# Shaping a minibinder against a polyketide cyclase

The starting design was a 75-residue minibinder that laid three helices and a loop against a polyketide cyclase from a Paracoccaceae bacterium. The structures and binding effects described here may be plausible, but all were computed, not measured.

Target sequence: MPIEIQANVSAPVDKVWEYYTNPEHIVYWNFAADDWECTRAKSNLVPGGRFIYHMAAKDKSMGFDFEGAFTVIEANKHLAYKLDDDRNVQVLFCPQNNSKTAVKITFDPDSAHDDEFQRLGWQSILNNFKKYAEAKICD

Starting binder sequence: MKLDLTDEEAMALMKVAFRIAREDKNPEVVKEAYRIVEDNFDKFDQVMSKLGYGTQPVRSLLKMLEKRLEELESQ

The binder's first helix rested on target Met62, and its second ran past target His113 and Phe117. The following loop reached target Met55 and Phe64, while the third helix crossed target Phe64 and Phe66 toward an acidic patch. Each variant was made from the best design so far, called the template.

## The first and third helices

Binder Lys63, in the third helix, formed salt bridges with target Glu67 and Asp84. With Lys63Glu, predicted affinity stayed about the same, and the template was kept. The glutamate found no lasting partner, which suggests that the bridges had contributed little, as is common for ion pairs exposed to water.

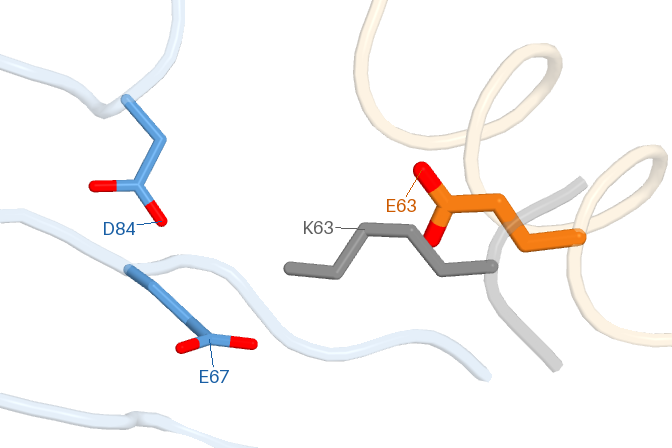
Lys63Glu beside target Glu67 and Asp84, with the old side chain in gray, the new one in orange and target residues in blue. In every panel, a dashed line is a polar contact in that particular model; the text follows the consensus of the predictions, so the two can differ.

Phe18Leu+Lys63Asp altered the same lysine along with a first-helix ring that lay against target Met62. This variant was predicted to bind far worse. It could not be placed reliably on the target, so its contacts were unknown. Since position 63 had tolerated another acid, losing the ring was the likelier cause.

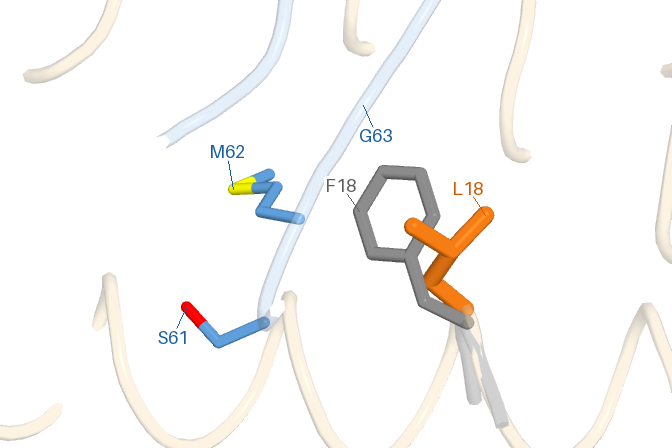
Phe18Leu near target Ser61, Met62 and Gly63.

## The loop and the helices around it

In Gln46Glu+Tyr53Phe, the original second-helix glutamine had no stable contact, while the loop tyrosine touched target Met55 and Phe64. The modelled interaction became much stronger, and this variant became the template. Glu46 settled against target His113, and Phe53 reached target Trp36 and Phe66 as well as the tyrosine's partners. Binder Lys15 also gained a salt bridge to target Asp59. Shedding a hydroxyl plausibly suited the hydrophobic pocket, although the two mutations were not separated.

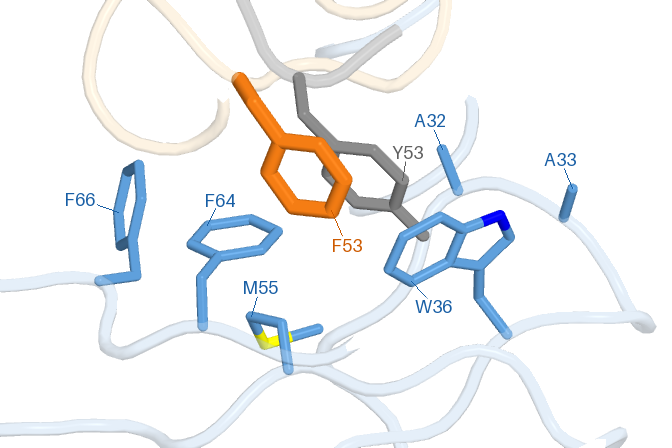
Tyr53Phe among target Trp36, Met55, Phe64 and Phe66.

Lys15Arg came next, at the first-helix lysine that bridged to target Asp59 and leaned on Ser61 and Met62. Expected affinity was essentially unchanged, so the template stayed. Arginine kept the packing without the salt bridge, implying that this ion pair was dispensable.

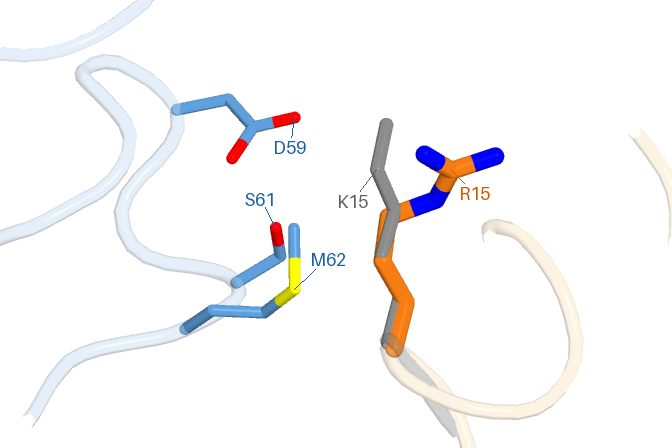
Lys15Arg with target Asp59, Ser61 and Met62.

Phe18Met+Ser49Asn replaced the ring on target Met62 and a second-helix serine on target His113. The pair was expected to reduce affinity sharply. Met18 touched target Phe64 instead, Asn49 met target Gln118, and hydrogen bonds from binder Gly52, Thr55 and Gln56 disappeared. Either mutation could have disturbed the seating of the loop and third helix.

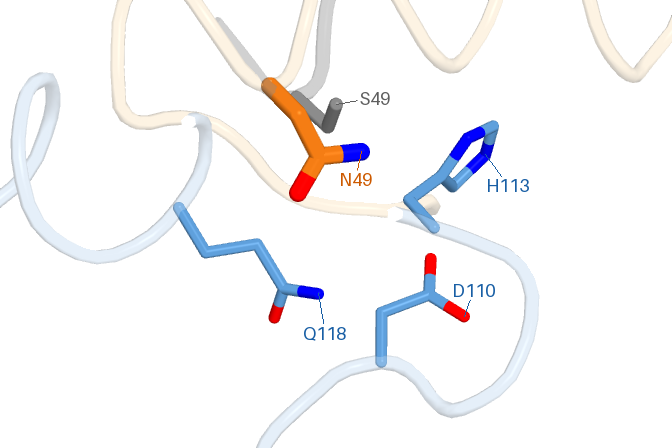
Ser49Asn near target Asp110, His113 and Gln118.

Met11Leu+Phe53Thr changed another first-helix contact with target Met62, together with the ring in the pocket. Predicted binding was much worse. Leu11 still touched target Met62, but Thr53 only grazed target Phe64, Trp122 and Ile125, and the binder shifted. A small polar side chain probably left too much of the pocket empty.

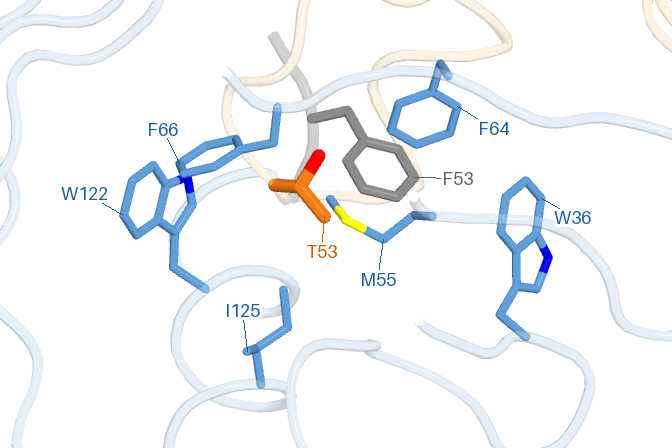
Phe53Thr amid target Trp36, Met55, Phe64, Phe66, Trp122 and Ile125.

Binder Asp45, in the second helix, hydrogen-bonded to target His113 and sat close to the like-charged target Asp110. Asp45Glu+Phe53Ala changed it along with the pocket ring, and the modelled interaction weakened greatly. No trustworthy arrangement of the complex emerged. Emptying the pocket would fit the preceding result, though the longer acid may have contributed.

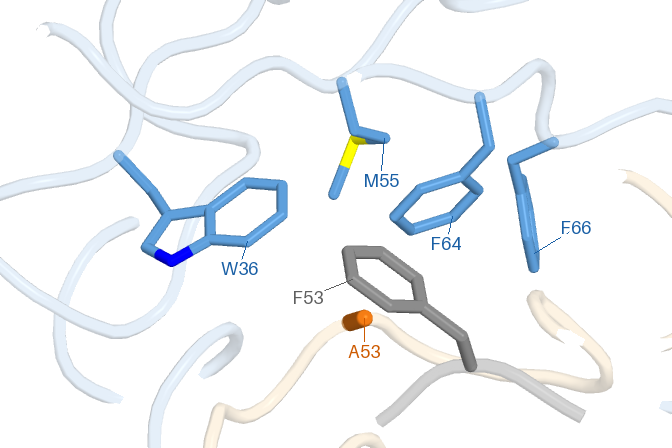
Phe53Ala with target Trp36, Met55, Phe64 and Phe66.

## Around target Asp85 and Asp110

Thr55Lys altered a third-helix residue whose backbone hydrogen-bonded to target Asp85. This mutation was expected to enhance affinity and was carried into the template. Lys55 preserved the backbone bond and added packing and a salt bridge with target Asp110. A long, positive side chain apparently suited this acidic surface, reaching a partner that threonine had not.

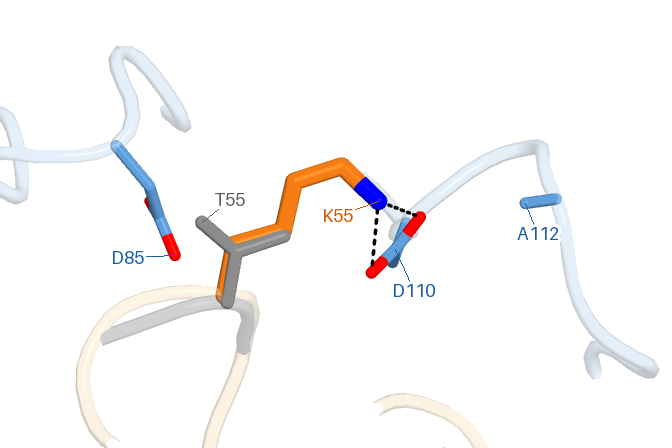
Thr55Lys beside target Asp85, Asp110 and Ala112.

Lys50Asp+Lys55Arg exchanged that new lysine and a second-helix lysine resting on target Phe117. The result was a large drop in predicted affinity. Asp50 still touched Phe117, but Arg55 merely brushed target Asp85, Asp110 and Ala112. Arginine may have had the wrong shape for the bridge, and an added negative charge may have been unwelcome near an acidic site.

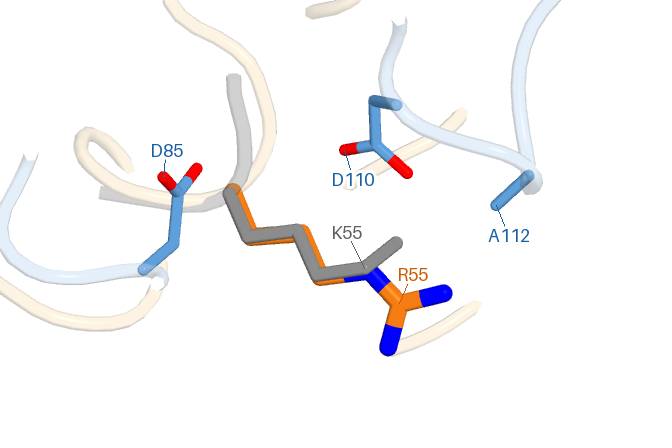
Lys55Arg beside target Asp85, Asp110 and Ala112.

In the template, binder Ser49 only skimmed the target, whereas Gln56 lay against target Phe66, Asp84 and Asp85 and hydrogen-bonded to the backbone of Glu67. Ser49Val+Gln56Ala was predicted to bind far worse. Val49 fitted against target His113, Phe117 and Gln118, but Ala56 touched only target Phe64, and binder Lys55 lost its backbone bond. The added packing probably could not repay the loss of glutamine's network.

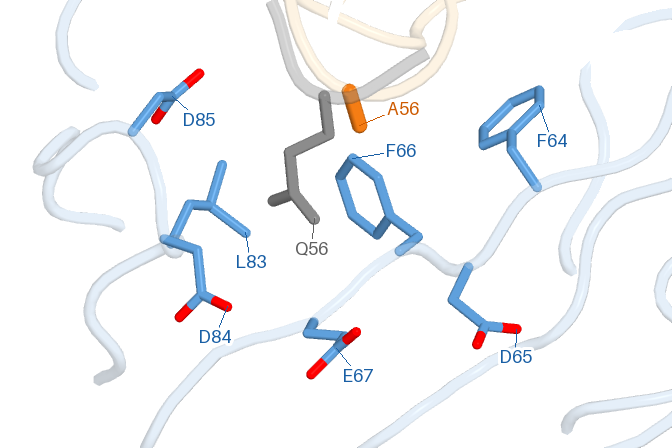
Gln56Ala near target Phe64, Phe66, Glu67, Asp84 and Asp85.

## The Met62 patch and the pocket

Lys15Arg+Phe53Tyr revisited the lysine paired with target Asp59 and the ring in the pocket. The modelled interaction got weaker. Arg15 again lacked the salt bridge, while Tyr53 touched the same residues as phenylalanine. Because Lys15Arg alone had been neutral, the hydroxyl was the likelier culprit, perhaps through the cost of burying it without a partner.

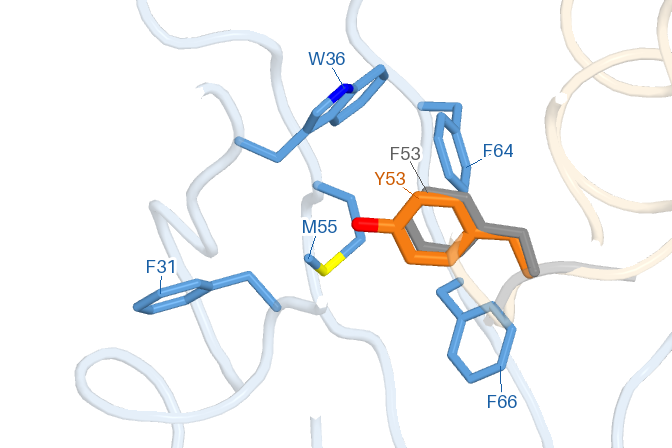
Phe53Tyr among target Phe31, Trp36, Met55, Phe64 and Phe66.

Phe18Tyr+Glu46Thr changed the ring on target Met62 and the glutamate that held target His113 through packing and a backbone hydrogen bond. Expected affinity fell steeply. Tyr18 spread over target Ser61, Met62 and Gly63, but Thr46 scarcely reached His113, and binder Met11 and Arg22 lost their respective holds on target Met62 and Ser61. The damage could have arisen in either helix.

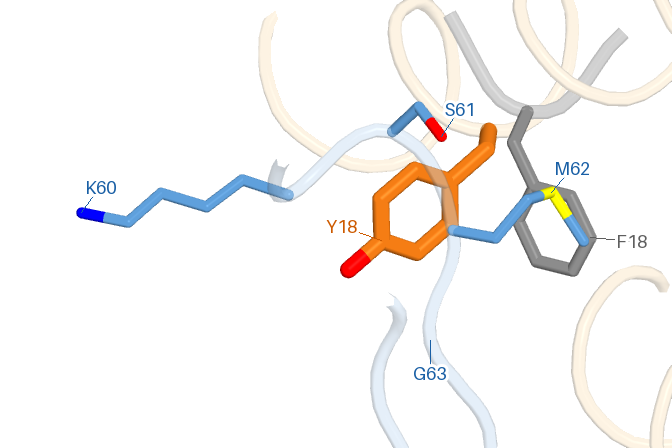
Phe18Tyr along target Lys60, Ser61, Met62 and Gly63.

Gly54Ala added a methyl group to a loop residue in faint contact with target Phe66, Asp85, Arg87 and Asp110. This alone was predicted to make binding much worse. Ala54 pressed against target Asp110, and neighboring binder Lys55 lost its backbone bond to target Asp85. The loop probably needed glycine's small size or its freedom to adopt unusual backbone angles.

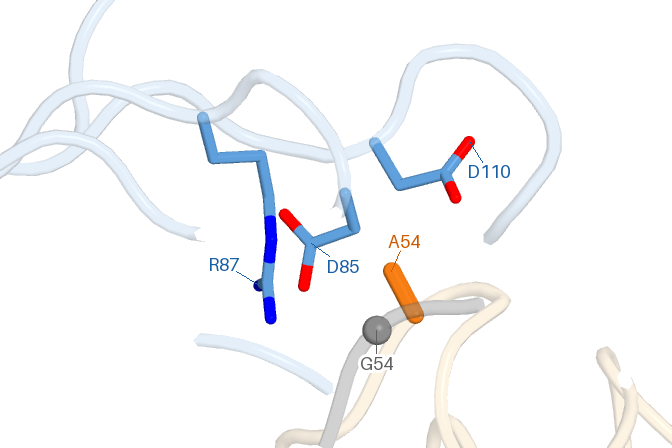
Gly54Ala near target Asp85, Arg87 and Asp110.

Phe53Trp enlarged the ring that sat among target Trp36, Met55, Phe64 and Phe66. A far weaker modelled interaction followed. Trp53 gained a backbone hydrogen bond to target Arg87 but lost touch with Trp36, and contacts along the binder's helices rearranged. The larger indole may have fitted only at the expense of the surrounding interface.

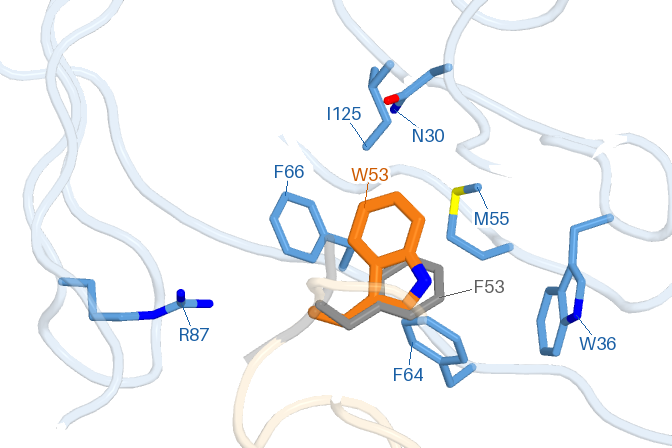
Phe53Trp with target Trp36, Met55, Phe64, Phe66 and Arg87.

## Helix contacts from target Met62 to His113

Pro57Tyr+Ser60Trp put large rings in the third helix, where proline had rested on target Phe64 and serine had hardly reached it. The variant was predicted to bind worse. Both rings lay along the target strand, Tyr57 hydrogen-bonding to the backbone of Gly63 and Trp60 to Asp65. However, the binder shifted, and its Glu46 no longer packed against target His113. The local gains seemed to cost the overall fit.

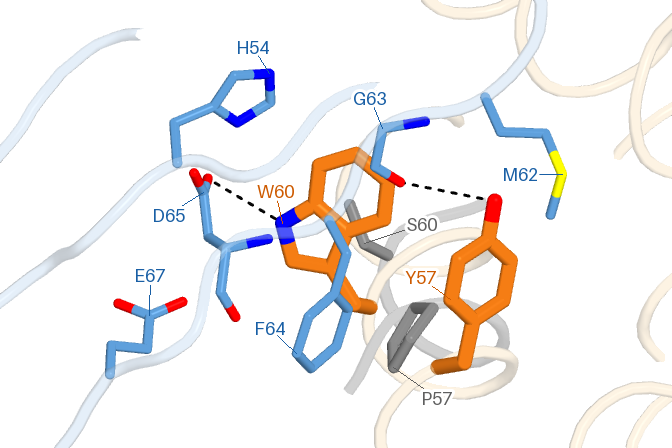
Pro57Tyr+Ser60Trp along target Met62, Gly63, Phe64 and Asp65.

Phe18Met+Arg59Tyr replaced the ring on target Met62 and a third-helix arginine at the fringe of target Asp84 and Asp85. Together they were expected to reduce affinity greatly. Tyr59 found no steady partner, Met18 again moved to target Phe64, and binder Phe53 lost target Phe66. The recurring pattern pointed to position 18, though removing a positive charge near acids may also have mattered.

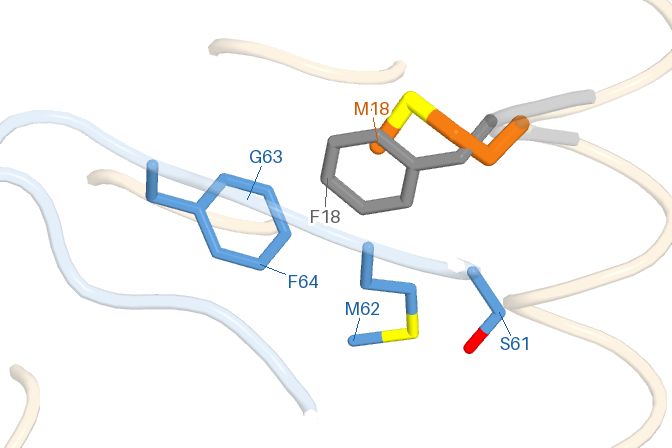
Phe18Met near target Ser61, Met62, Gly63 and Phe64.

Lys15Arg+Asp45Ser changed the lysine bridging to target Asp59 and the aspartate that touched target His113 close to Asp110. This variant was predicted to bind better and became the template. Arg15 kept its packing, Ser45 hydrogen-bonded to target Asp110, and binder Phe53 gained a backbone bond to target Arg87, while binder Lys55 lost its own to Asp85. Given the earlier neutrality of Lys15Arg, the gain probably came from replacing charge repulsion with a hydrogen bond.

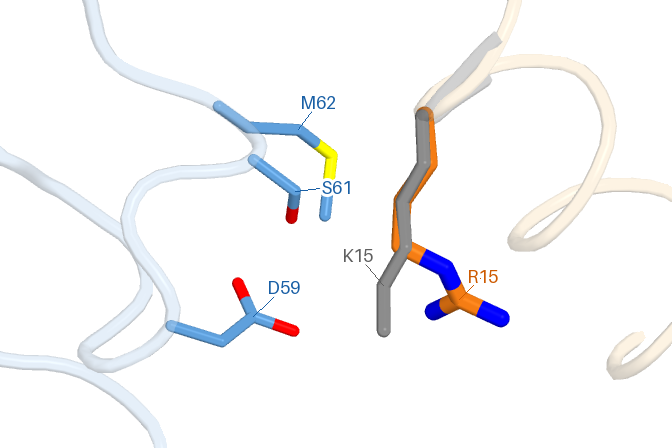
Lys15Arg beside target Asp59, Ser61 and Met62.

## The interface as a whole

The best design overall carried Lys15Arg+Asp45Ser+Gln46Glu+Tyr53Phe+Thr55Lys. It was predicted to bind far better than the starting design, with a confidently modelled interface.

Final binder sequence: MKLDLTDEEAMALMRVAFRIAREDKNPEVVKEAYRIVEDNFDKFSEVMSKLGFGKQPVRSLLKMLEKRLEELESQ

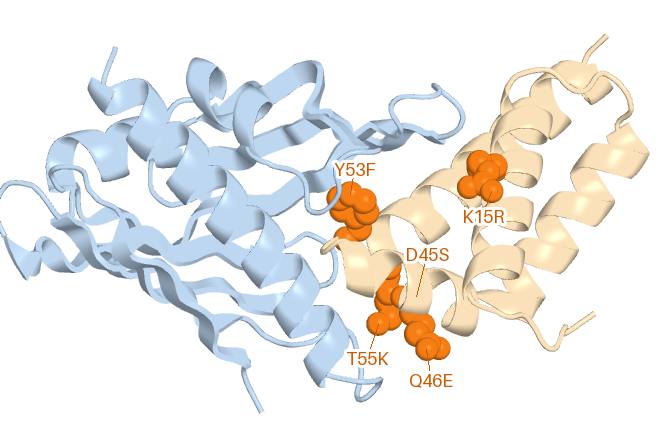
The final complex, with the target in pale blue, the binder in pale orange and side chains that differ from the start as orange spheres.

The predictions favored phenylalanine at binder position 53, filling the pocket of target Trp36, Met55, Phe64 and Phe66, with glycine beside it at 54. Facing target Asp110, they favored lysine at binder position 55 and a small, neutral hydrogen-bonding residue at 45. Binder Phe18 on target Met62, Glu46 on target His113 and Gln56 on target Phe66 also appeared worth keeping, although that evidence came from paired mutations. Binder position 15 accepted lysine or arginine, and position 63 tolerated glutamate.

The predictions argued against shrinking, enlarging or hydroxylating the pocket ring, adding a side chain at position 54, placing an acid beside target Asp110, or loading the third helix with bulky rings that shifted the binder.